The target was an ImmA/IrrE family metallo-endopeptidase from Staphylococcus, or possibly one domain of it. The site lay along its beta strands, with neighboring loops and part of a helix.

Target sequence: MWKYEMLMCQHNYLTFIELSNFPSVQDGYIFQDTVYINENLTPYRKHEIVAEEIAHFKMNAGNILDQTKFNNRKFEGYARRKTYEMLMPLDEIKSITFNGITSLYEISNYFEVTEKFVKSALSYYIKKDKLPKTILSM

Starting minibinder, 72 residues: MGEIRVKIMLSPKISIKSLRFHIRVFQELVAQTISAYRSGEISGKRARENVETANKAIKLLKDKLEEKLAAQ

In silico complex, binder last:
């Protein structure tokens, strides 16, 4: 079972539909309580998309007071940062690097996310002073 | 139009409204498949396979819808 499938199981208040006939410009979207995912994506990319849509759902569910969809760069930035924390928890990063999983490739495979996502998540934690800048030199 | 592949993980809490919407989505996919076959875009084999896949999804959704309506 892929980690993206486990993540879907952990969030069973949502319905997930993987569909191969998907617009090429979108990797996923959410409509009400259903997440649609491009079935043609790699499992690692699906993992990132599932997490991103869960983050969007949770933020929208928590901010319904003005009745309009919250759709600006700050909102999307929040969702992206939540995604980093969800898929690459800081304590787990520290644990695997202490145990010798230190290359971008190895970290990517451990979390089942793309190397680009790993770079972005590590940069986020460095910016927050949670990880040393030297972690990118491994 | 390529091969249609579908994987559905239904929430036990899915609403009747959402179920009806998704049923319509897959019914439209059947219509699109038939149109693609008639225009020559896809083979008869691909059309039959795609319709079968969409109909399996529709059956799953309709079974859940029936279950929800019976529990009202």
């Amino acid at each position: 079972m892929w980690k993206y499938e486990m993540l879907m199981c952990q969030h069973n208040y949502l319905t997930f539909i993987e569909l191969s006939n998907f617009p090429s410009v979108q990797d996923g979207y959410i409509f009400q309580d259903t997440v649609y995912i491009n079935e043609n994506l790699t499992p690692y990319r699906k993992h990132e998309i599932v997490a991103e849509e869960i983050a969007h759902f949770k933020m929208n569910a928590g901010n319904i007071l003005d009745q309009t969809k919250f759709n600006n760069r700050k909102f999307e930035g929040y969702a992206r940062r939540k995604t980093y924390e969800m898929l690459m928890p800081l304590d787990e990063i520290k644990s695997i690097t202490f145990n010798g999983i230190t290359s971008l490739y190895e970290i990517s495979n451990y979390f089942e996310v793309t190397e680009k996502f790993v770079k972005s998540a590590l940069s986020y934690y460095i910016k927050k002073d949670k990880l040393p800048k030297t972690i990118l030199s491994m | 139009m390529g091969e249609i592949r579908v994987k559905i993980m239904l929430s036990p809490k899915i609403s009747i409204k959402s179920l009806r919407f998704h049923i319509r989505v897959f019914q439209e996919l059947v219509a699109q498949t038939i149109s693609a076959y008639r225009s020559g875009e896809i083979s008869g084999k691909r059309a039959r396979e795609n319709v079968e896949t969409a109909n399996k999804a529709i059956k799953l959704l309709k079974d859940k819808l029936e279950e929800k309506l019976a529990a009202q």

All structures and effects on binding came from prediction, so they were plausible estimates rather than measurements.

At the start, binder K7 and M9 paired backbone to backbone with target E18 and F16, and a binder helix lay across target I17, F31 and Y36. Each trial made swaps in the current lead, the best design up to then. Below, residues belong to the binder unless marked as the target's.

## Trial 1: M9Y and S15T

M9Y with S15T came out ahead in the prediction and became the current lead. On the binder strand, methionine had rested against target M8 and C9. Tyrosine kept the backbone pairing, lay against target M8 and F16, and hydrogen-bonded to target E18, although K7 lost its salt bridges. Loop position 15 only grazed target D33 either way, so tyrosine's ring and hydroxyl seemed the likelier cause.

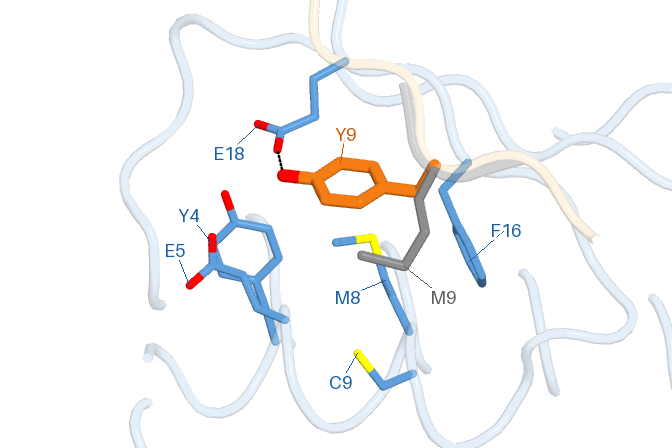
M9Y near target M8, F16 and E18, with the old side chain gray, the new one orange and target residues blue. Here and below, any dashes link polar atoms that lie close in one sampled model; the description keeps to bonds found in a majority of the models.

## Trial 2: S11N and Q32R

S11N with Q32R was computed to be strongly unfavorable. Loop residue S11 had hydrogen-bonded to the backbone of target N12 and Y13, while helix residue Q32 hardly reached target N21. The variant could not be placed reliably, leaving its contacts unknown.

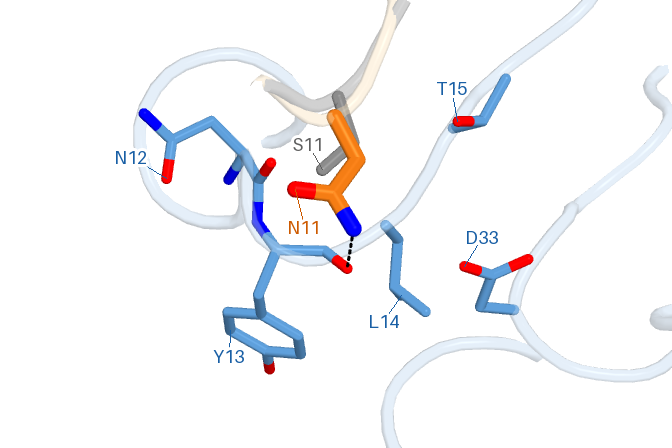
S11N beside target N12, Y13, L14 and T15.

## Trial 3: S11N and K17E

Paired with K17E, S11N fell far behind in the prediction. Asparagine kept the hydrogen bond to target Y13 but lost the one to target N12, perhaps because its longer side chain fitted that backbone poorly. On the helix, K17E reversed a charge and traded packing against target Q32 for a hydrogen bond, so either swap could have mattered.

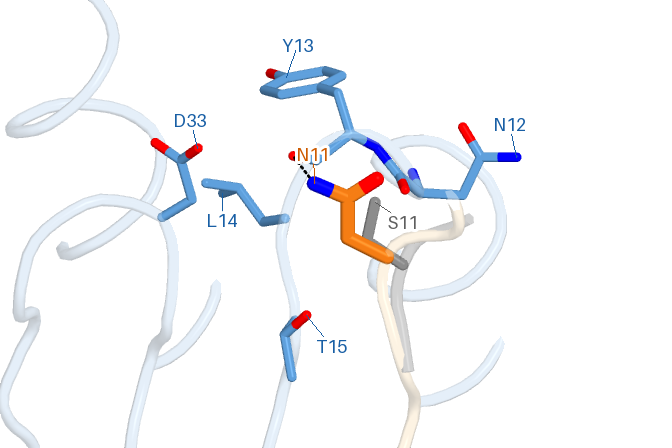
S11N with target N12, Y13, T15 and D33.

## Trial 4: F21G and L29F

F21G and L29F together were expected to reduce affinity sharply. These helix positions had leaned on target F31 and N21, respectively, and no dependable pose emerged for the variant. Glycine removed an aromatic contact and may have loosened the helix, though the added bulk at 29 could also have hurt.

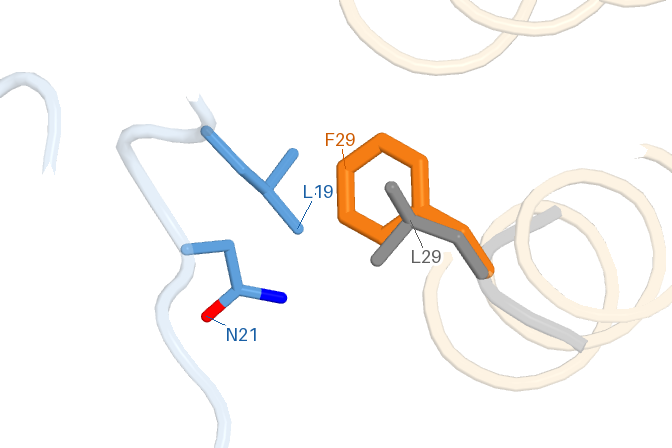
L29F near target L19 and N21, with the variant overlaid on the earlier design's pose.

## Trial 5: E3K and S11T

The prediction put E3K with S11T far behind. Loop position 3 kept its backbone hydrogen bond to target S20. Threonine held the bond to target N12 but lost that to target Y13, and I14 came away from target T15. Its extra methyl group may have crowded the loop, but the charge reversal at 3 was also a suspect.

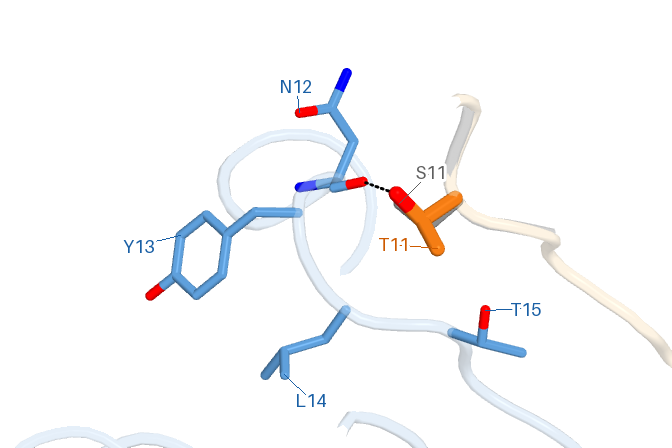
S11T beside target N12, Y13, L14 and T15.

## Trial 6: L10M and S18K

L10M plus S18K was computed to be highly unfavorable. Loop residue L10 had only brushed target T15, whereas helix residue S18 had hydrogen-bonded to target Q32 and D33. Lysine was plausibly too long for that spot, although no trustworthy pose was available to show it.

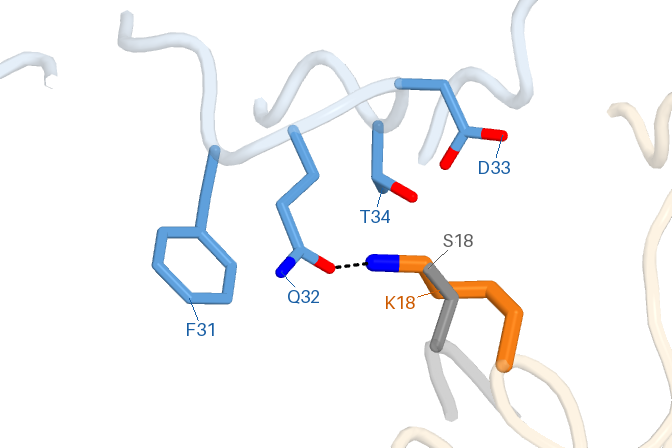
S18K near target F31, Q32, D33 and T34.

## Trial 7: S11K and H22V

A large drop in affinity was expected from S11K with H22V. Lysine gained a salt bridge to target D33 but gave up serine's bonds to the target backbone. On the helix, valine still touched target I17 but lacked histidine's hydrogen bonds to target T34 and Y36. I8, I14 and K17 also lost packing, suggesting a wider loosening.

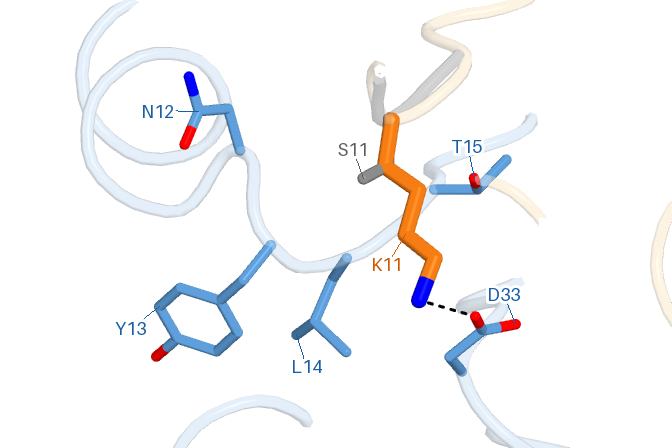
S11K with target N12, Y13, L14 and D33.

## Trial 8: E3K and K7Q

E3K with K7Q came out far behind in the prediction. Position 3 still bonded to target S20, and strand position 7 still paired with target E18. K17 slipped off target Q32, but the contacts did not explain so large a loss.

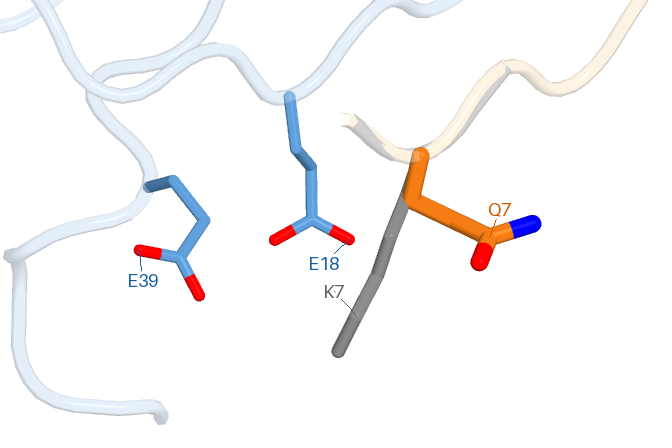
K7Q near target E18 and E39.

## Trial 9: R5L and V25D

R5L and V25D were computed to be very unfavorable together. Loop residue R5 had made a salt bridge with target E39 and a hydrogen bond to target N40, neither possible for a leucine side chain. V25D put a charge on the helix near target Y36. Either could have been costly, and the variant's pose remained uncertain.

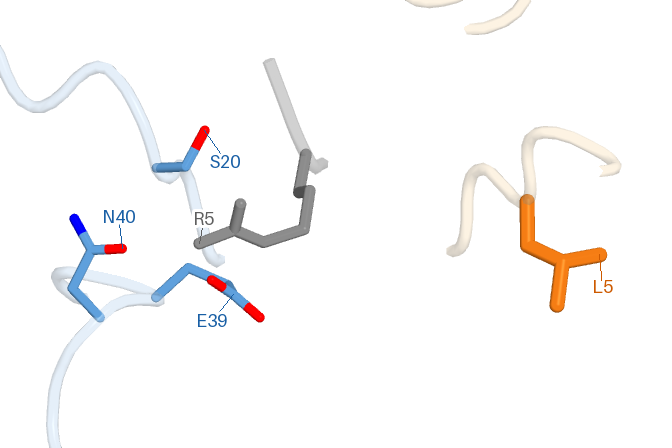
R5L near target S20, E39 and N40, with the variant overlaid on the earlier design's pose.

## Trial 10: Y9M and T15H

Y9M with T15H was expected to reduce affinity. Methionine returned to target M8 and C9, giving up tyrosine's packing against target F16 and its bond to target E18. Position 15 still only skimmed target D33, which again pointed to position 9 without isolating it.

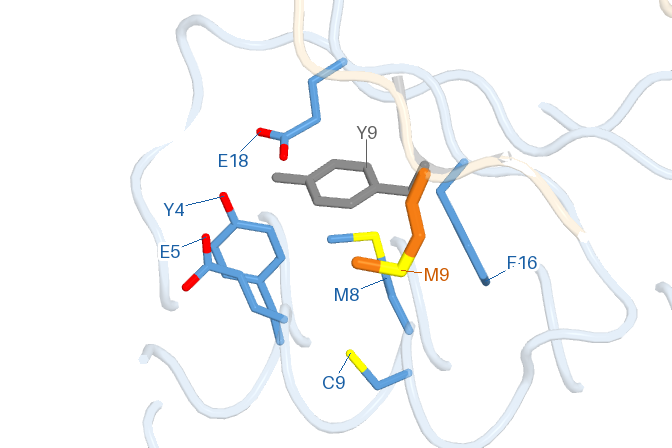
Y9M among target M8, C9, F16 and E18.

## Trial 11: H22A and R38A

H22A with R38A came out far ahead in the prediction, and both helix swaps joined the current lead. Alanine at 22 surrendered the hydrogen bonds to target T34 and Y36, while position 38 had no lasting target contact before or after. Elsewhere, K13 met target Y13, T15 bonded through its backbone to target D33, and S18 reached the backbone of target F31, although bonds from S11 to target Y13 and from S18 to target Q32 disappeared. Removing histidine's bulk may have let the helix settle better, but neither swap was tested alone.

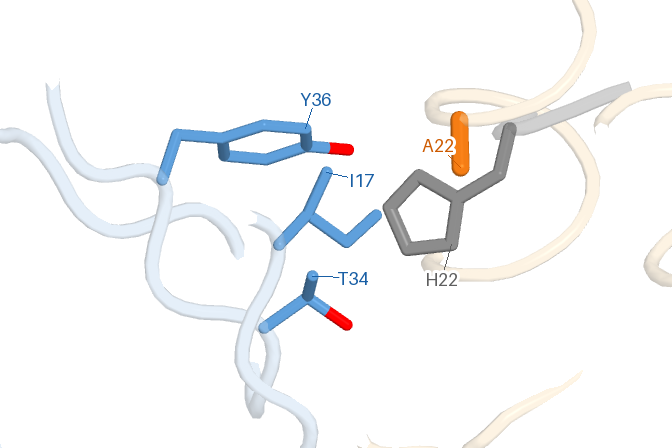
H22A facing target I17, T34 and Y36.

## Trial 12: F21M and L29S

F21M with L29S left predicted affinity about unchanged, and the current lead stayed. Phenylalanine had by now nestled against target Y29, F31 and Y36, whereas methionine touched only target F31. Serine exchanged packing against target L19 for a hydrogen bond to target N21, which I4 also reached. These gains may have offset the losses.

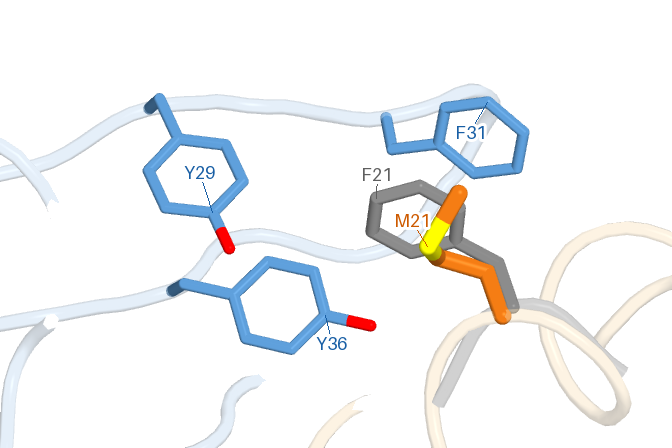
F21M beside target Y29, F31 and Y36.

## Trial 13: M1I and P12K

The loop swaps M1I and P12K were computed to be roughly neutral and were not kept. Isoleucine settled against target N21, which methionine had scarcely reached, and lysine lost proline's faint contact with target N12. Both positions appeared peripheral.

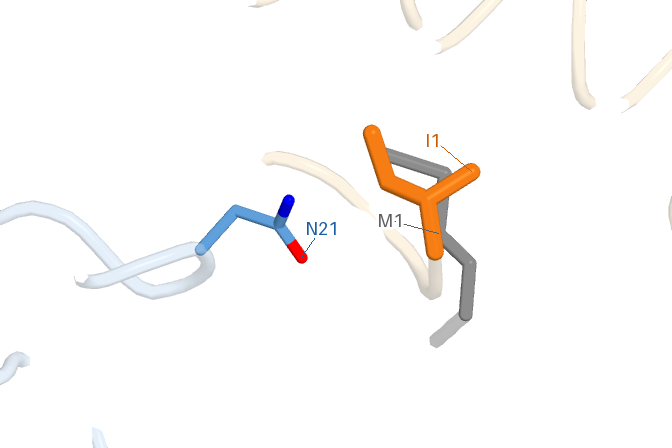
M1I next to target N21.

## Trial 14: V6F and Y9R

V6F with Y9R came out about level in the prediction and was not adopted. Strand position 6 stayed at the fringe of target E18 and L19. Arginine kept the backbone pairing and the contact with target M8, replacing tyrosine's bond to target E18 with a salt bridge to target E5. Reaching a target glutamate may have been what set both apart from methionine.

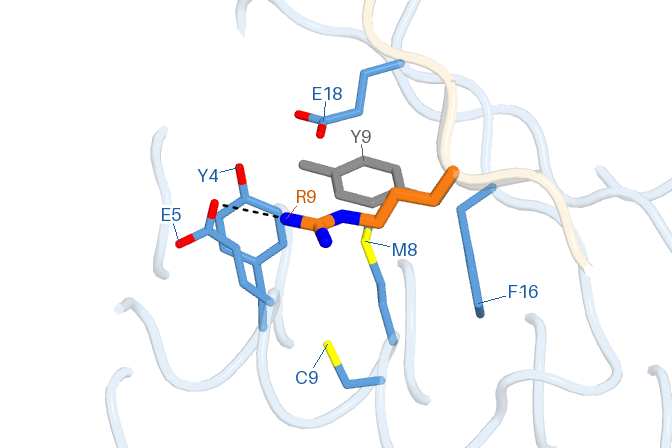
Y9R among target E5, M8, F16 and E18.

## Trial 15: K17E and F26Y

The helix swaps K17E and F26Y were computed to be unfavorable. Glutamate hydrogen-bonded to target Q32 but lost lysine's packing against target F31, while either ring at 26 rested on target I17. R5 also lost bonds to target S20 and N40. A negative charge may have suited this acidic site poorly, consistent with trial 3.

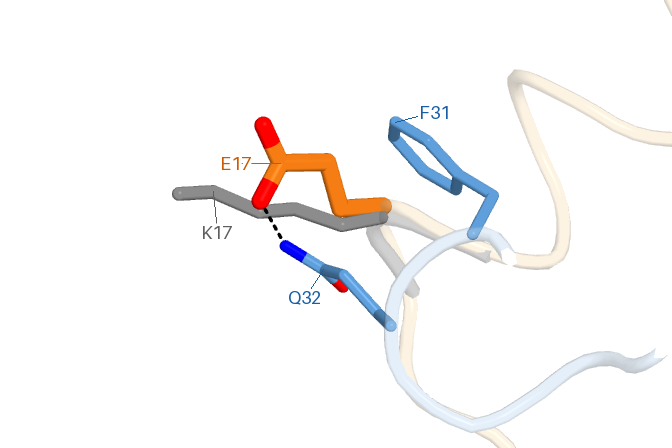
K17E beside target F31 and Q32.

## Trial 16: M1S and S18Q

M1S with S18Q was expected to reduce affinity greatly. Position 1 lost only a glancing contact with target N21. Glutamine at 18 bonded to the backbone of target Q32 in place of serine's bonds to target F31 and D33, and K13, T15 and L29 lost contacts. As with lysine, a longer side chain probably displaced the helix.

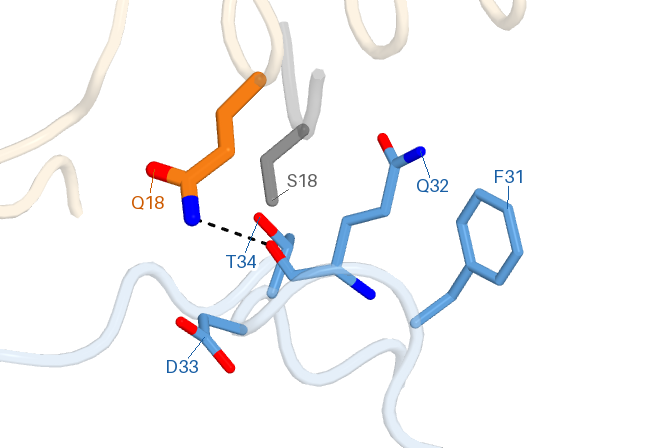
S18Q near target F31, Q32, D33 and T34.

## The resulting design

The best design came from trial 11 and carried M9Y, S15T, H22A and R38A. It finished far ahead of the start in the prediction, with a confidently modelled interface.

Final sequence: MGEIRVKIYLSPKITIKSLRFAIRVFQELVAQTISAYASGEISGKRARENVETANKAIKLLKDKLEEKLAAQ

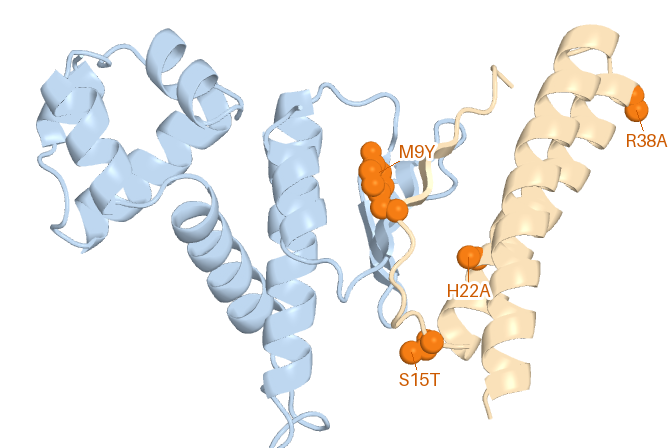
The whole final complex, with the target pale blue, the binder pale orange and side chains that differ from the start as orange spheres.

## What the predictions favored

Because swaps came in pairs, preferences at single positions remained inferences. The predictions favored a binder strand paired with target F16 and E18, with R5 and K7 facing target glutamates. Position 9 suited a long side chain able to cover target M8 and reach an acidic group, as tyrosine and arginine did.

Small serines at 11 and 18 bonded to the target backbone, and every variant replacing either fell far behind. Along the helix, the predictions favored lysine at 17, a sizeable hydrophobic residue at 21 against target F31, and alanine at 22, which arrived with alanine at 38. The changes to avoid were larger residues at 11 or 18, glycine at 21 and, less certainly, charge reversals at 3 or 17 and the loss of R5.